User: How can a nanobody grip a site made largely of loops, where exposed backbone needs hydrogen-bond partners and greasy side chains lie near charged ones? The target is a DUF192 domain-containing protein from Burkholderiales.

Target sequence: MVGVALAPLRLHRALSFKARLLGLHARPRLSPEQGLWLYPCRAVHTFGLAYDIDVVFLDAGLRVLKVHASLGPGRMAFCLRASSVVELHGGYCMGNPYYSNAIRQALVE

Starting nanobody: QVQLVESGGGLVQAGGSLRLSCAASGSISNVVAMGWYRQAPGKQRELVAAISNSGKIHYADSVKGRFTLSRDNAKNTVYLQMNSLKPEDTAVYYCNVNSDRAYWGQGTQVTVSS

Predicted structure:
Amino acid sequence: MVGVALAPLRLHRALSFKARLLGLHARPRLSPEQGLWLYPCRAVHTFGLAYDIDVVFLDAGLRVLKVHASLGPGRMAFCLRASSVVELHGGYCMGNPYYSNAIRQALVE
Amino acid sequence: QVQLVESGGGLVQAGGSLRLSCAASGSISNVVAMGWYRQAPGKQRELVAAISNSGKIHYADSVKGRFTLSRDNAKNTVYLQMNSLKPEDTAVYYCNVNSDRAYWGQGTQVTVSS
Repeated sequence: MVGVALAPLRLHRALSFKARLLGLHARPRLSPEQGLWLYPCRAVHTFGLAYDIDVVFLDAGLRVLKVHASLGPGRMAFCLRASSVVELHGGYCMGNPYYSNAIRQALVE
Repeated sequence: QVQLVESGGGLVQAGGSLRLSCAASGSISNVVAMGWYRQAPGKQRELVAAISNSGKIHYADSVKGRFTLSRDNAKNTVYLQMNSLKPEDTAVYYCNVNSDRAYWGQGTQVTVSS
């Protein structure tokens, strides 16, 4: 068993149109163990943020399609095949090699 | 199928330098990060340095200012320049390529004698 410490992950859910539109702008900066799951969603932006985030695009089966690790402010990202998006504290995916398992676990709990 | 090949480990006196390299063969979709972890006997494997697919580089606090991560322009190879080595840097160093899953090299031993 090769161990890398797995930080716990809690995902807040942005399911309404308004919550998805506002994204992280409507909330305090995420802590390292928190994220935002936007569903349905295929695109996000970082305009108006002052910090990096990780962006993970998921298909309907919650499989990872595309990742932008440490996406800086003033950027946009999209994935046409995505059903949902997870926004994480910048650097989470780089520091947690098993991030995809953590996301799936957080969404099925 | 992906293979990670590390090289550059060995025995060095404290204060010395080593340069590790890692070449990734094969194709990996959606690379999230590439870098190095290390594991001393009886300890968990810990992040040493990594570069994200956005180009951001992170170093563990214990190695900042002494270690430098760099990437080949072809983006298939990463290097770890380790300067001012200390006995506590002794460990097996593993190359890591992270995508939707984690890929690991076999490891290369670094031993720093006092």

Model: It has to cover the nonpolar surface without stranding polar groups. All structures and binding effects discussed here are computed, and none is measured. Numbering runs sequentially along each chain, without an antibody scheme.

User: Each round modifies the running best, initially the starting nanobody. What does p.Asn30Ser/p.Ser54Asp do, in CDR1 and CDR2?

Model: The predicted effect is strongly negative. Originally, binder Asn30 hydrogen-bonds to the target backbone at Leu65, and binder Ser54 does so at Ala69 and Ser70. The variant has no reliable docking, so disruption of these bonds is only a possibility.

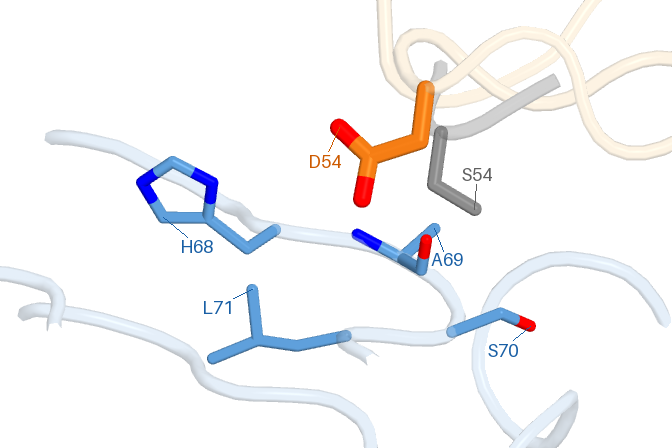
Replacement p.Ser54Asp, with the old side chain gray, the new one orange, and target His68, Ala69, Ser70 and Leu71 blue. Each close-up shows one of several predicted models, with close polar atoms joined by dashes; the discussion ignores those that don't recur across predictions.

User: What about p.Ala50Phe in CDR2?

Model: This has a large negative predicted effect. Binder Ala50 rests against target Met94, and with phenylalanine no convincing complex emerges. The ring probably needs more room than is available.

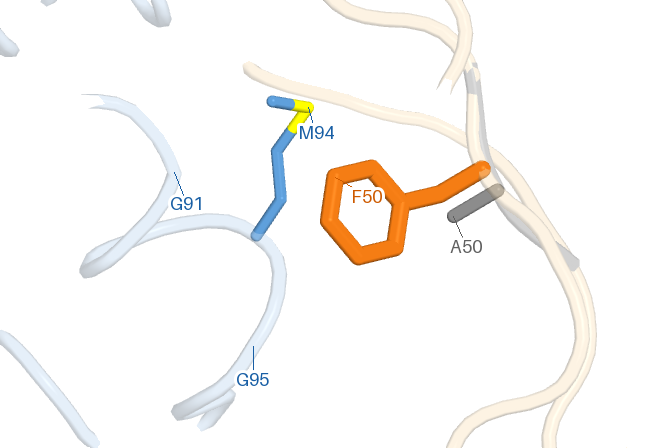
Replacement p.Ala50Phe beside target Gly91, Met94 and Gly95.

User: And p.Lys56Tyr/p.Asn98Met, in CDR2 and CDR3?

Model: The prediction is strongly negative. Binder Lys56 forms a salt bridge with target Asp52, while binder Asn98 hydrogen-bonds to the backbone of target Cys93. The replacements remove a charge and an amide, and the binding mode becomes uncertain. Either could be responsible.

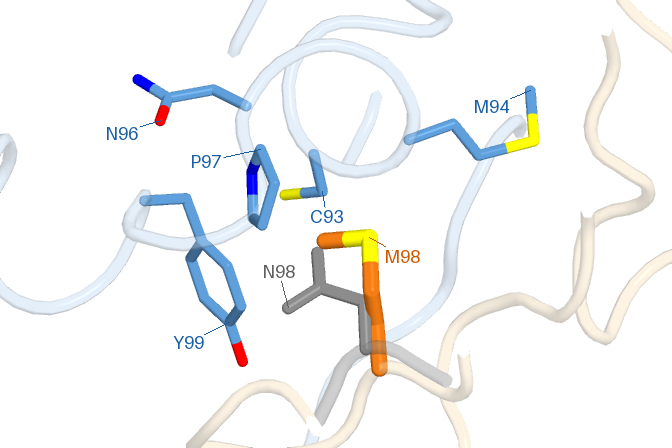
Replacement p.Asn98Met near target Cys93, Pro97 and Tyr99.

User: How does p.His58Gln in CDR2 fare?

Model: Its predicted effect is positive, making this the running best. Like histidine, glutamine lies against target Met94, which binder Ser52 now also touches. A flexible amide may accommodate the methionine better than a rigid ring.

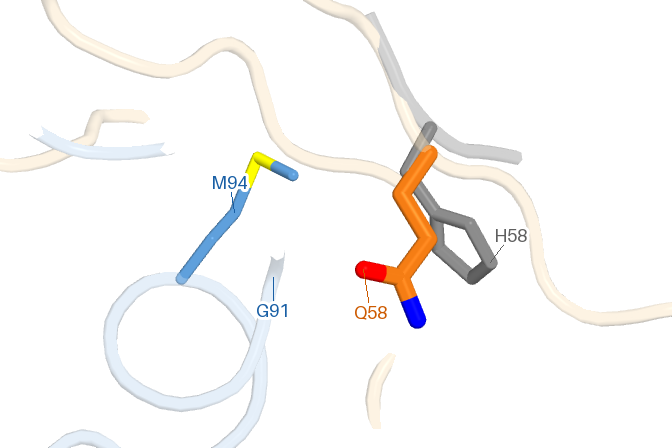
Replacement p.His58Gln with target Gly91 and Met94.

User: What happens with p.Ser54Gly?

Model: The predicted effect is negative. Glycine loses the serine's bonds to target Ala69 and Ser70. Binder Ser52 and Asn53 also lose bonds, to target Ala69 and Val67 respectively, suggesting that added flexibility loosens the whole CDR2 turn.

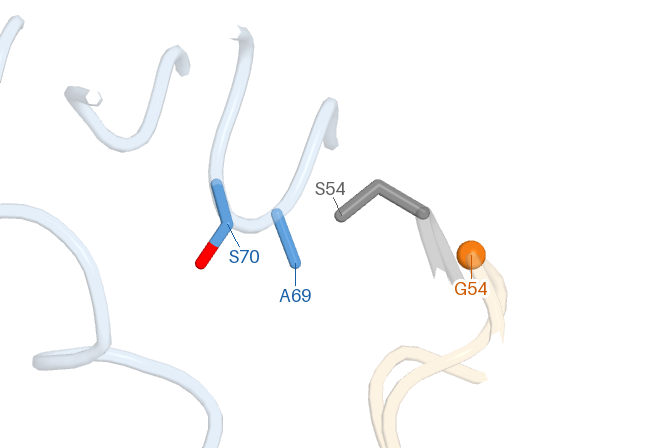
Replacement p.Ser54Gly beside target Ala69 and Ser70.

User: And p.Val32Met/p.Ser52Tyr, in CDR1 and CDR2?

Model: Together they have a strongly negative predicted effect. Binder Val32 sits against target Val67 and Tyr99, and binder Ser52 fits between target Ala69 and Met94. With both enlarged, the nanobody cannot be placed reliably, perhaps because of crowding at either position.

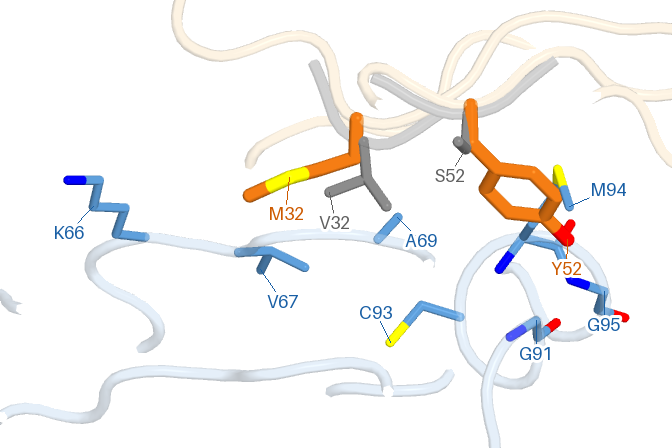
Replacements p.Val32Met/p.Ser52Tyr, laid onto the earlier pose, near target Val67, Ala69 and Met94.

User: What does p.Ile51Leu do in CDR2?

Model: The predicted effect is neutral, so isoleucine stays. Both isomers only graze target Met94, which likely leaves their branching with little influence on the interface.

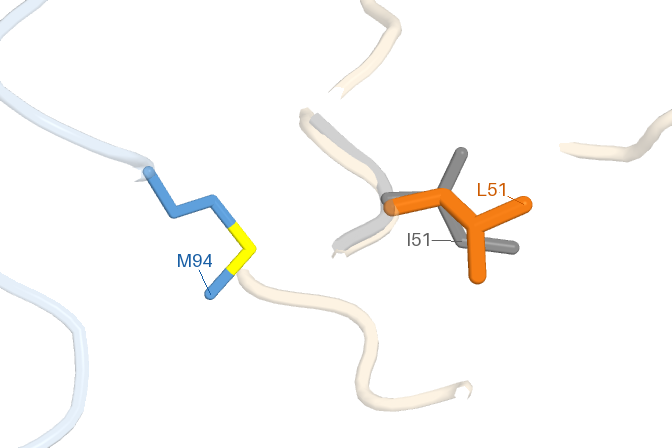
Replacement p.Ile51Leu with target Met94.

User: How about p.Ala33Thr/p.Ala50Pro, in CDR1 and CDR2?

Model: That round comes out strongly negative in the prediction. Both binder alanines touch target Met94, and the variant lacks a dependable binding mode. Threonine's bulk or proline's backbone constraint could spoil the fit.

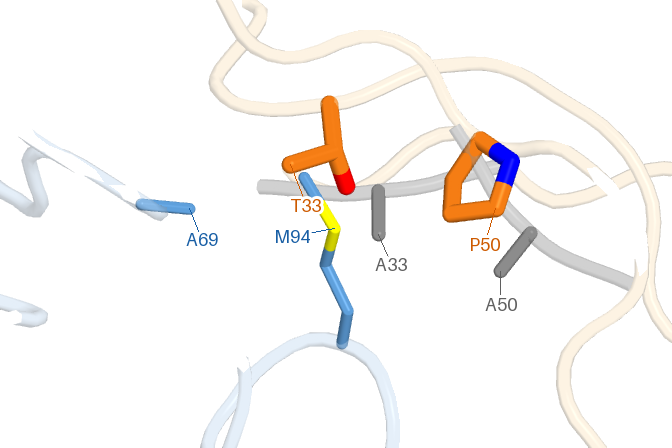
Replacements p.Ala33Thr/p.Ala50Pro near target Ala69 and Met94.

User: And p.Ser52Thr?

Model: The predicted effect is strongly negative. Threonine still touches target Ala69 and Met94 but loses serine's hydrogen bond to the Ala69 backbone. Its extra methyl may turn the hydroxyl away, so keeping a functional group need not keep its interaction.

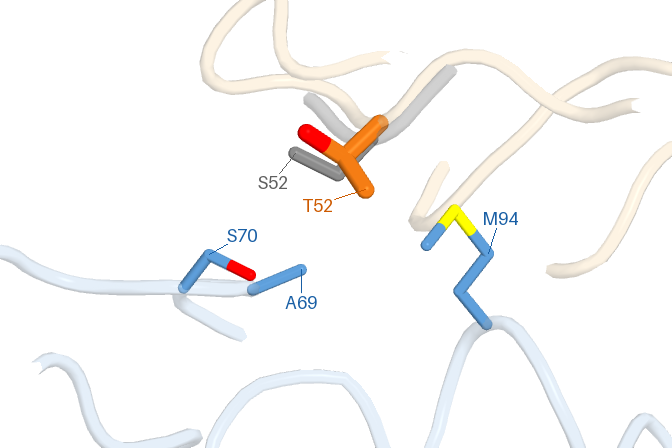
Replacement p.Ser52Thr beside target Ala69, Ser70 and Met94.

User: What comes of p.Ala50Tyr?

Model: A large negative effect is predicted. Alanine's contact with target Met94 gives way to an uncertain complex, as with phenylalanine. This strengthens the inference that an aromatic ring is too big here.

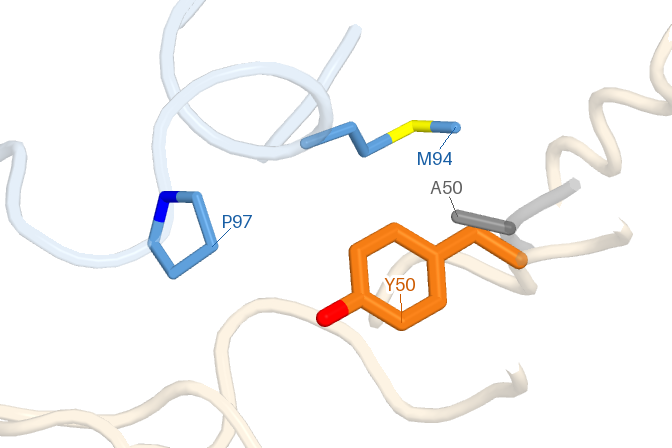
Replacement p.Ala50Tyr with target Met94 and Pro97.

User: What about p.Asn96Leu/p.Asp100Leu in CDR3?

Model: The predicted effect is positive, and both are carried forward. Binder Leu96 presses against target Pro97, which asparagine only brushes. Binder position 100 trades a backbone hydrogen bond with target Ser100 for contact with target Val64. Elsewhere, binder Tyr37 gains a bond to the backbone of target Gly95, while some contacts lapse, including binder Ser54's bond to target Ser70. Covering nonpolar surface plausibly outweighs the losses, though neither leucine can be credited alone.

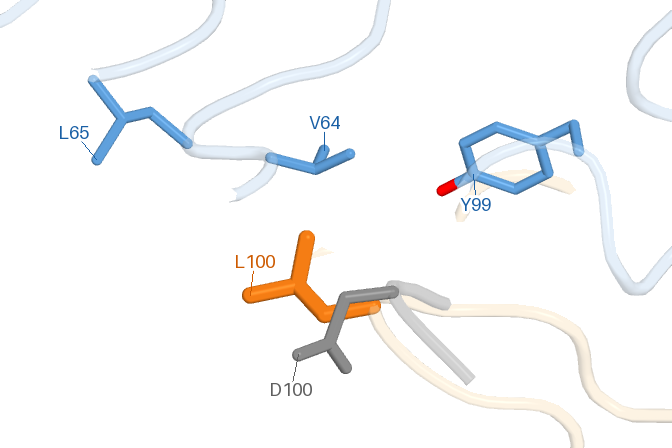
Replacement p.Asp100Leu near target Val64, Leu65 and Tyr99.

User: How does p.Ser54Glu do?

Model: It is predicted to be neutral, so serine remains. Glutamate exchanges the bond to target Ala69 for one to target His68, and lies along the target from His68 to Leu71. The cost of partly burying a charge may cancel the added contact.

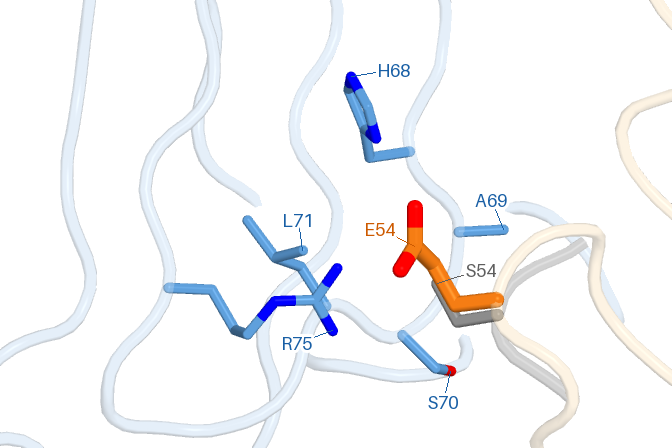
Replacement p.Ser54Glu beside target His68 through Leu71 and Arg75.

User: And p.Lys56Glu/p.Leu100Val?

Model: Here the predicted effect is strongly negative, with no trustworthy docking. Reversing the charge that pairs with target Asp52 probably creates repulsion, and the shorter valine may not reach target Val64. Their contributions cannot be separated.

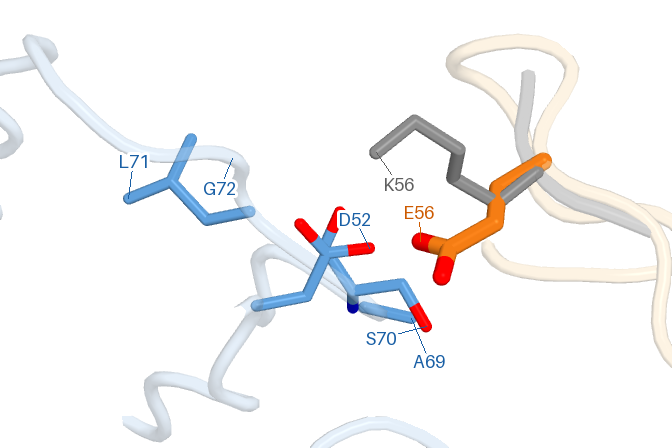
Replacement p.Lys56Glu, laid onto the earlier pose, near target Asp52 and Ser70.

User: What does p.Asn53Trp do in CDR2?

Model: Its predicted effect is large and negative. Binder Asn53 hydrogen-bonds to the target backbone at Val67 and Ala69, whereas tryptophan finds no lasting contact. Binder Ser52 and Ser54 also lose their bonds to target Ala69, so the small amide appears to anchor its neighbours.

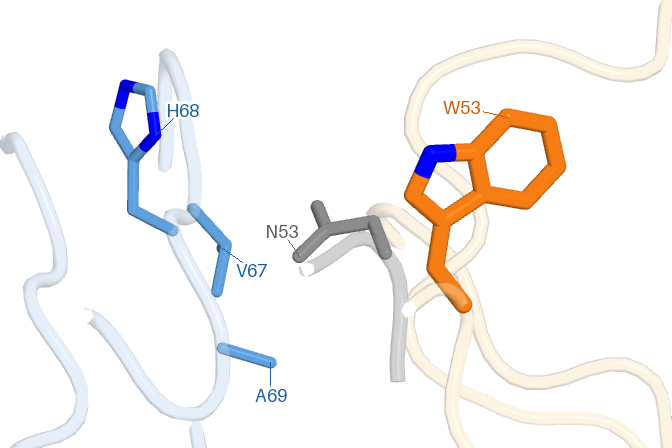
Replacement p.Asn53Trp with target Val67, His68 and Ala69.

User: How about p.Val32Gly/p.Lys56Arg?

Model: The pair is strongly negative in the prediction. Arginine keeps the salt bridge to target Asp52, while glycine gives up most of valine's contact with target Val67. That loss is a plausible cause, but other contacts form elsewhere, and the contacts do not fully explain so large a drop.

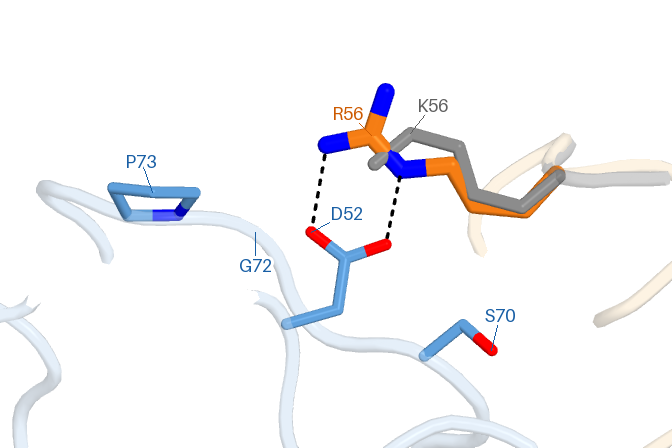
Replacement p.Lys56Arg beside target Asp52 and Ser70.

User: And p.Ser54Glu/p.Asn98Gly?

Model: The predicted effect is positive, and both join the running best. Binder Glu54 again engages target His68 through Leu71, now adding a salt bridge to target Arg75. Binder Gly98 gives up asparagine's bonds to the target backbone at Cys93 and Pro97. Since glutamate alone is neutral, glycine seems to matter, either by itself or by letting the nanobody settle toward that arginine.

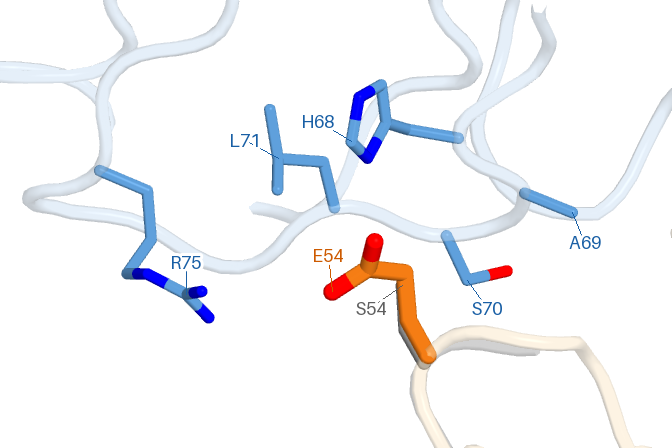
Replacement p.Ser54Glu with target His68 through Leu71 and Arg75.

User: What happens with p.Glu54Lys/p.Ala102Ser, in CDR2 and CDR3?

Model: A strongly negative effect is predicted, and the docking becomes unreliable. Lysine puts a positive charge where glutamate pairs with target Arg75, and serine adds polarity where alanine meets target Tyr98. Either may contribute.

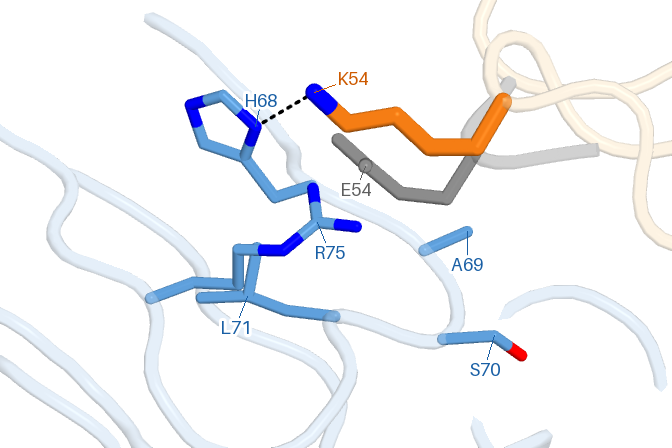
Replacement p.Glu54Lys near target His68 and Arg75.

User: And p.Ser52Tyr/p.Ser99Arg, in the same two loops?

Model: The predicted effect is strongly negative, with no credible complex. Tyrosine may overfill serine's space between target Ala69 and Met94. Binder Ser99 bonds to target Tyr99 through backbone, which arginine could in principle preserve, but neither replacement is tested alone.

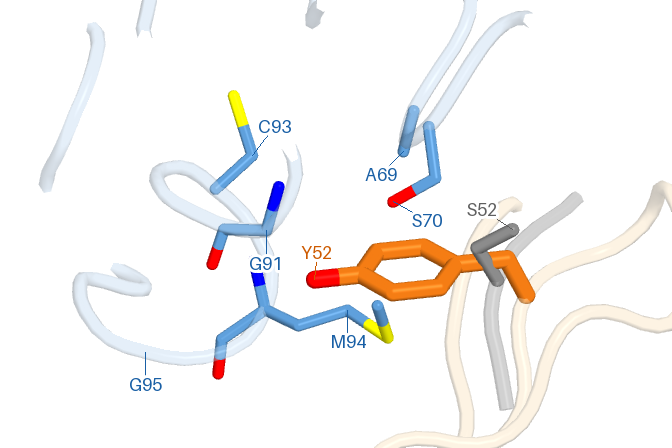
Replacement p.Ser52Tyr, laid onto the earlier pose, near target Ala69, Ser70 and Met94.

User: Which design is best overall?

Model: The one carrying p.Ser54Glu/p.His58Gln/p.Asn96Leu/p.Asn98Gly/p.Asp100Leu. Against the start, the predicted effect is strongly positive, and its interface is modelled with confidence.

Final sequence: QVQLVESGGGLVQAGGSLRLSCAASGSISNVVAMGWYRQAPGKQRELVAAISNEGKIQYADSVKGRFTLSRDNAKNTVYLQMNSLKPEDTAVYYCLVGSLRAYWGQGTQVTVSS

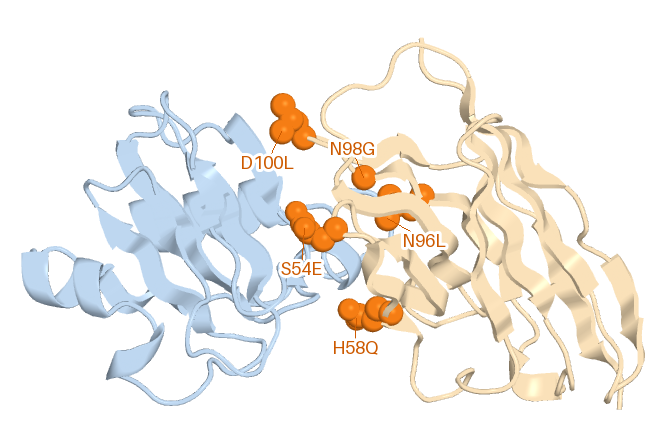
The whole final complex, with the target pale blue, the binder pale orange and side chains that differ from the start as orange spheres.

User: So what does this target want from a binder?

Model: The predictions favor compact polar side chains, binder Ser52 and Asn53, bonding to the target backbone at Val67 and Ala69. Beside them, they favor complementary charges: binder Lys56 for target Asp52 and, in the company of binder Gly98, Glu54 for target Arg75. Target Met94 is best surrounded by the binder's small Ala33 and Ala50 and flexible Gln58.

Nonpolar contacts carry much of the rest, with binder Val32, Leu96 and Leu100 covering target Val67, Pro97 and Val64 respectively. The binder's framework Tyr37 and Trp104 also cover target Val4 and Pro97, though no round varies them.

The predictions disfavor aromatic rings at binder positions 50 and 53, even an extra methyl at 52, and glycine at 54. On the weaker evidence of paired replacements, they also argue against reversing either salt-bridge charge or removing the side chain at binder position 32.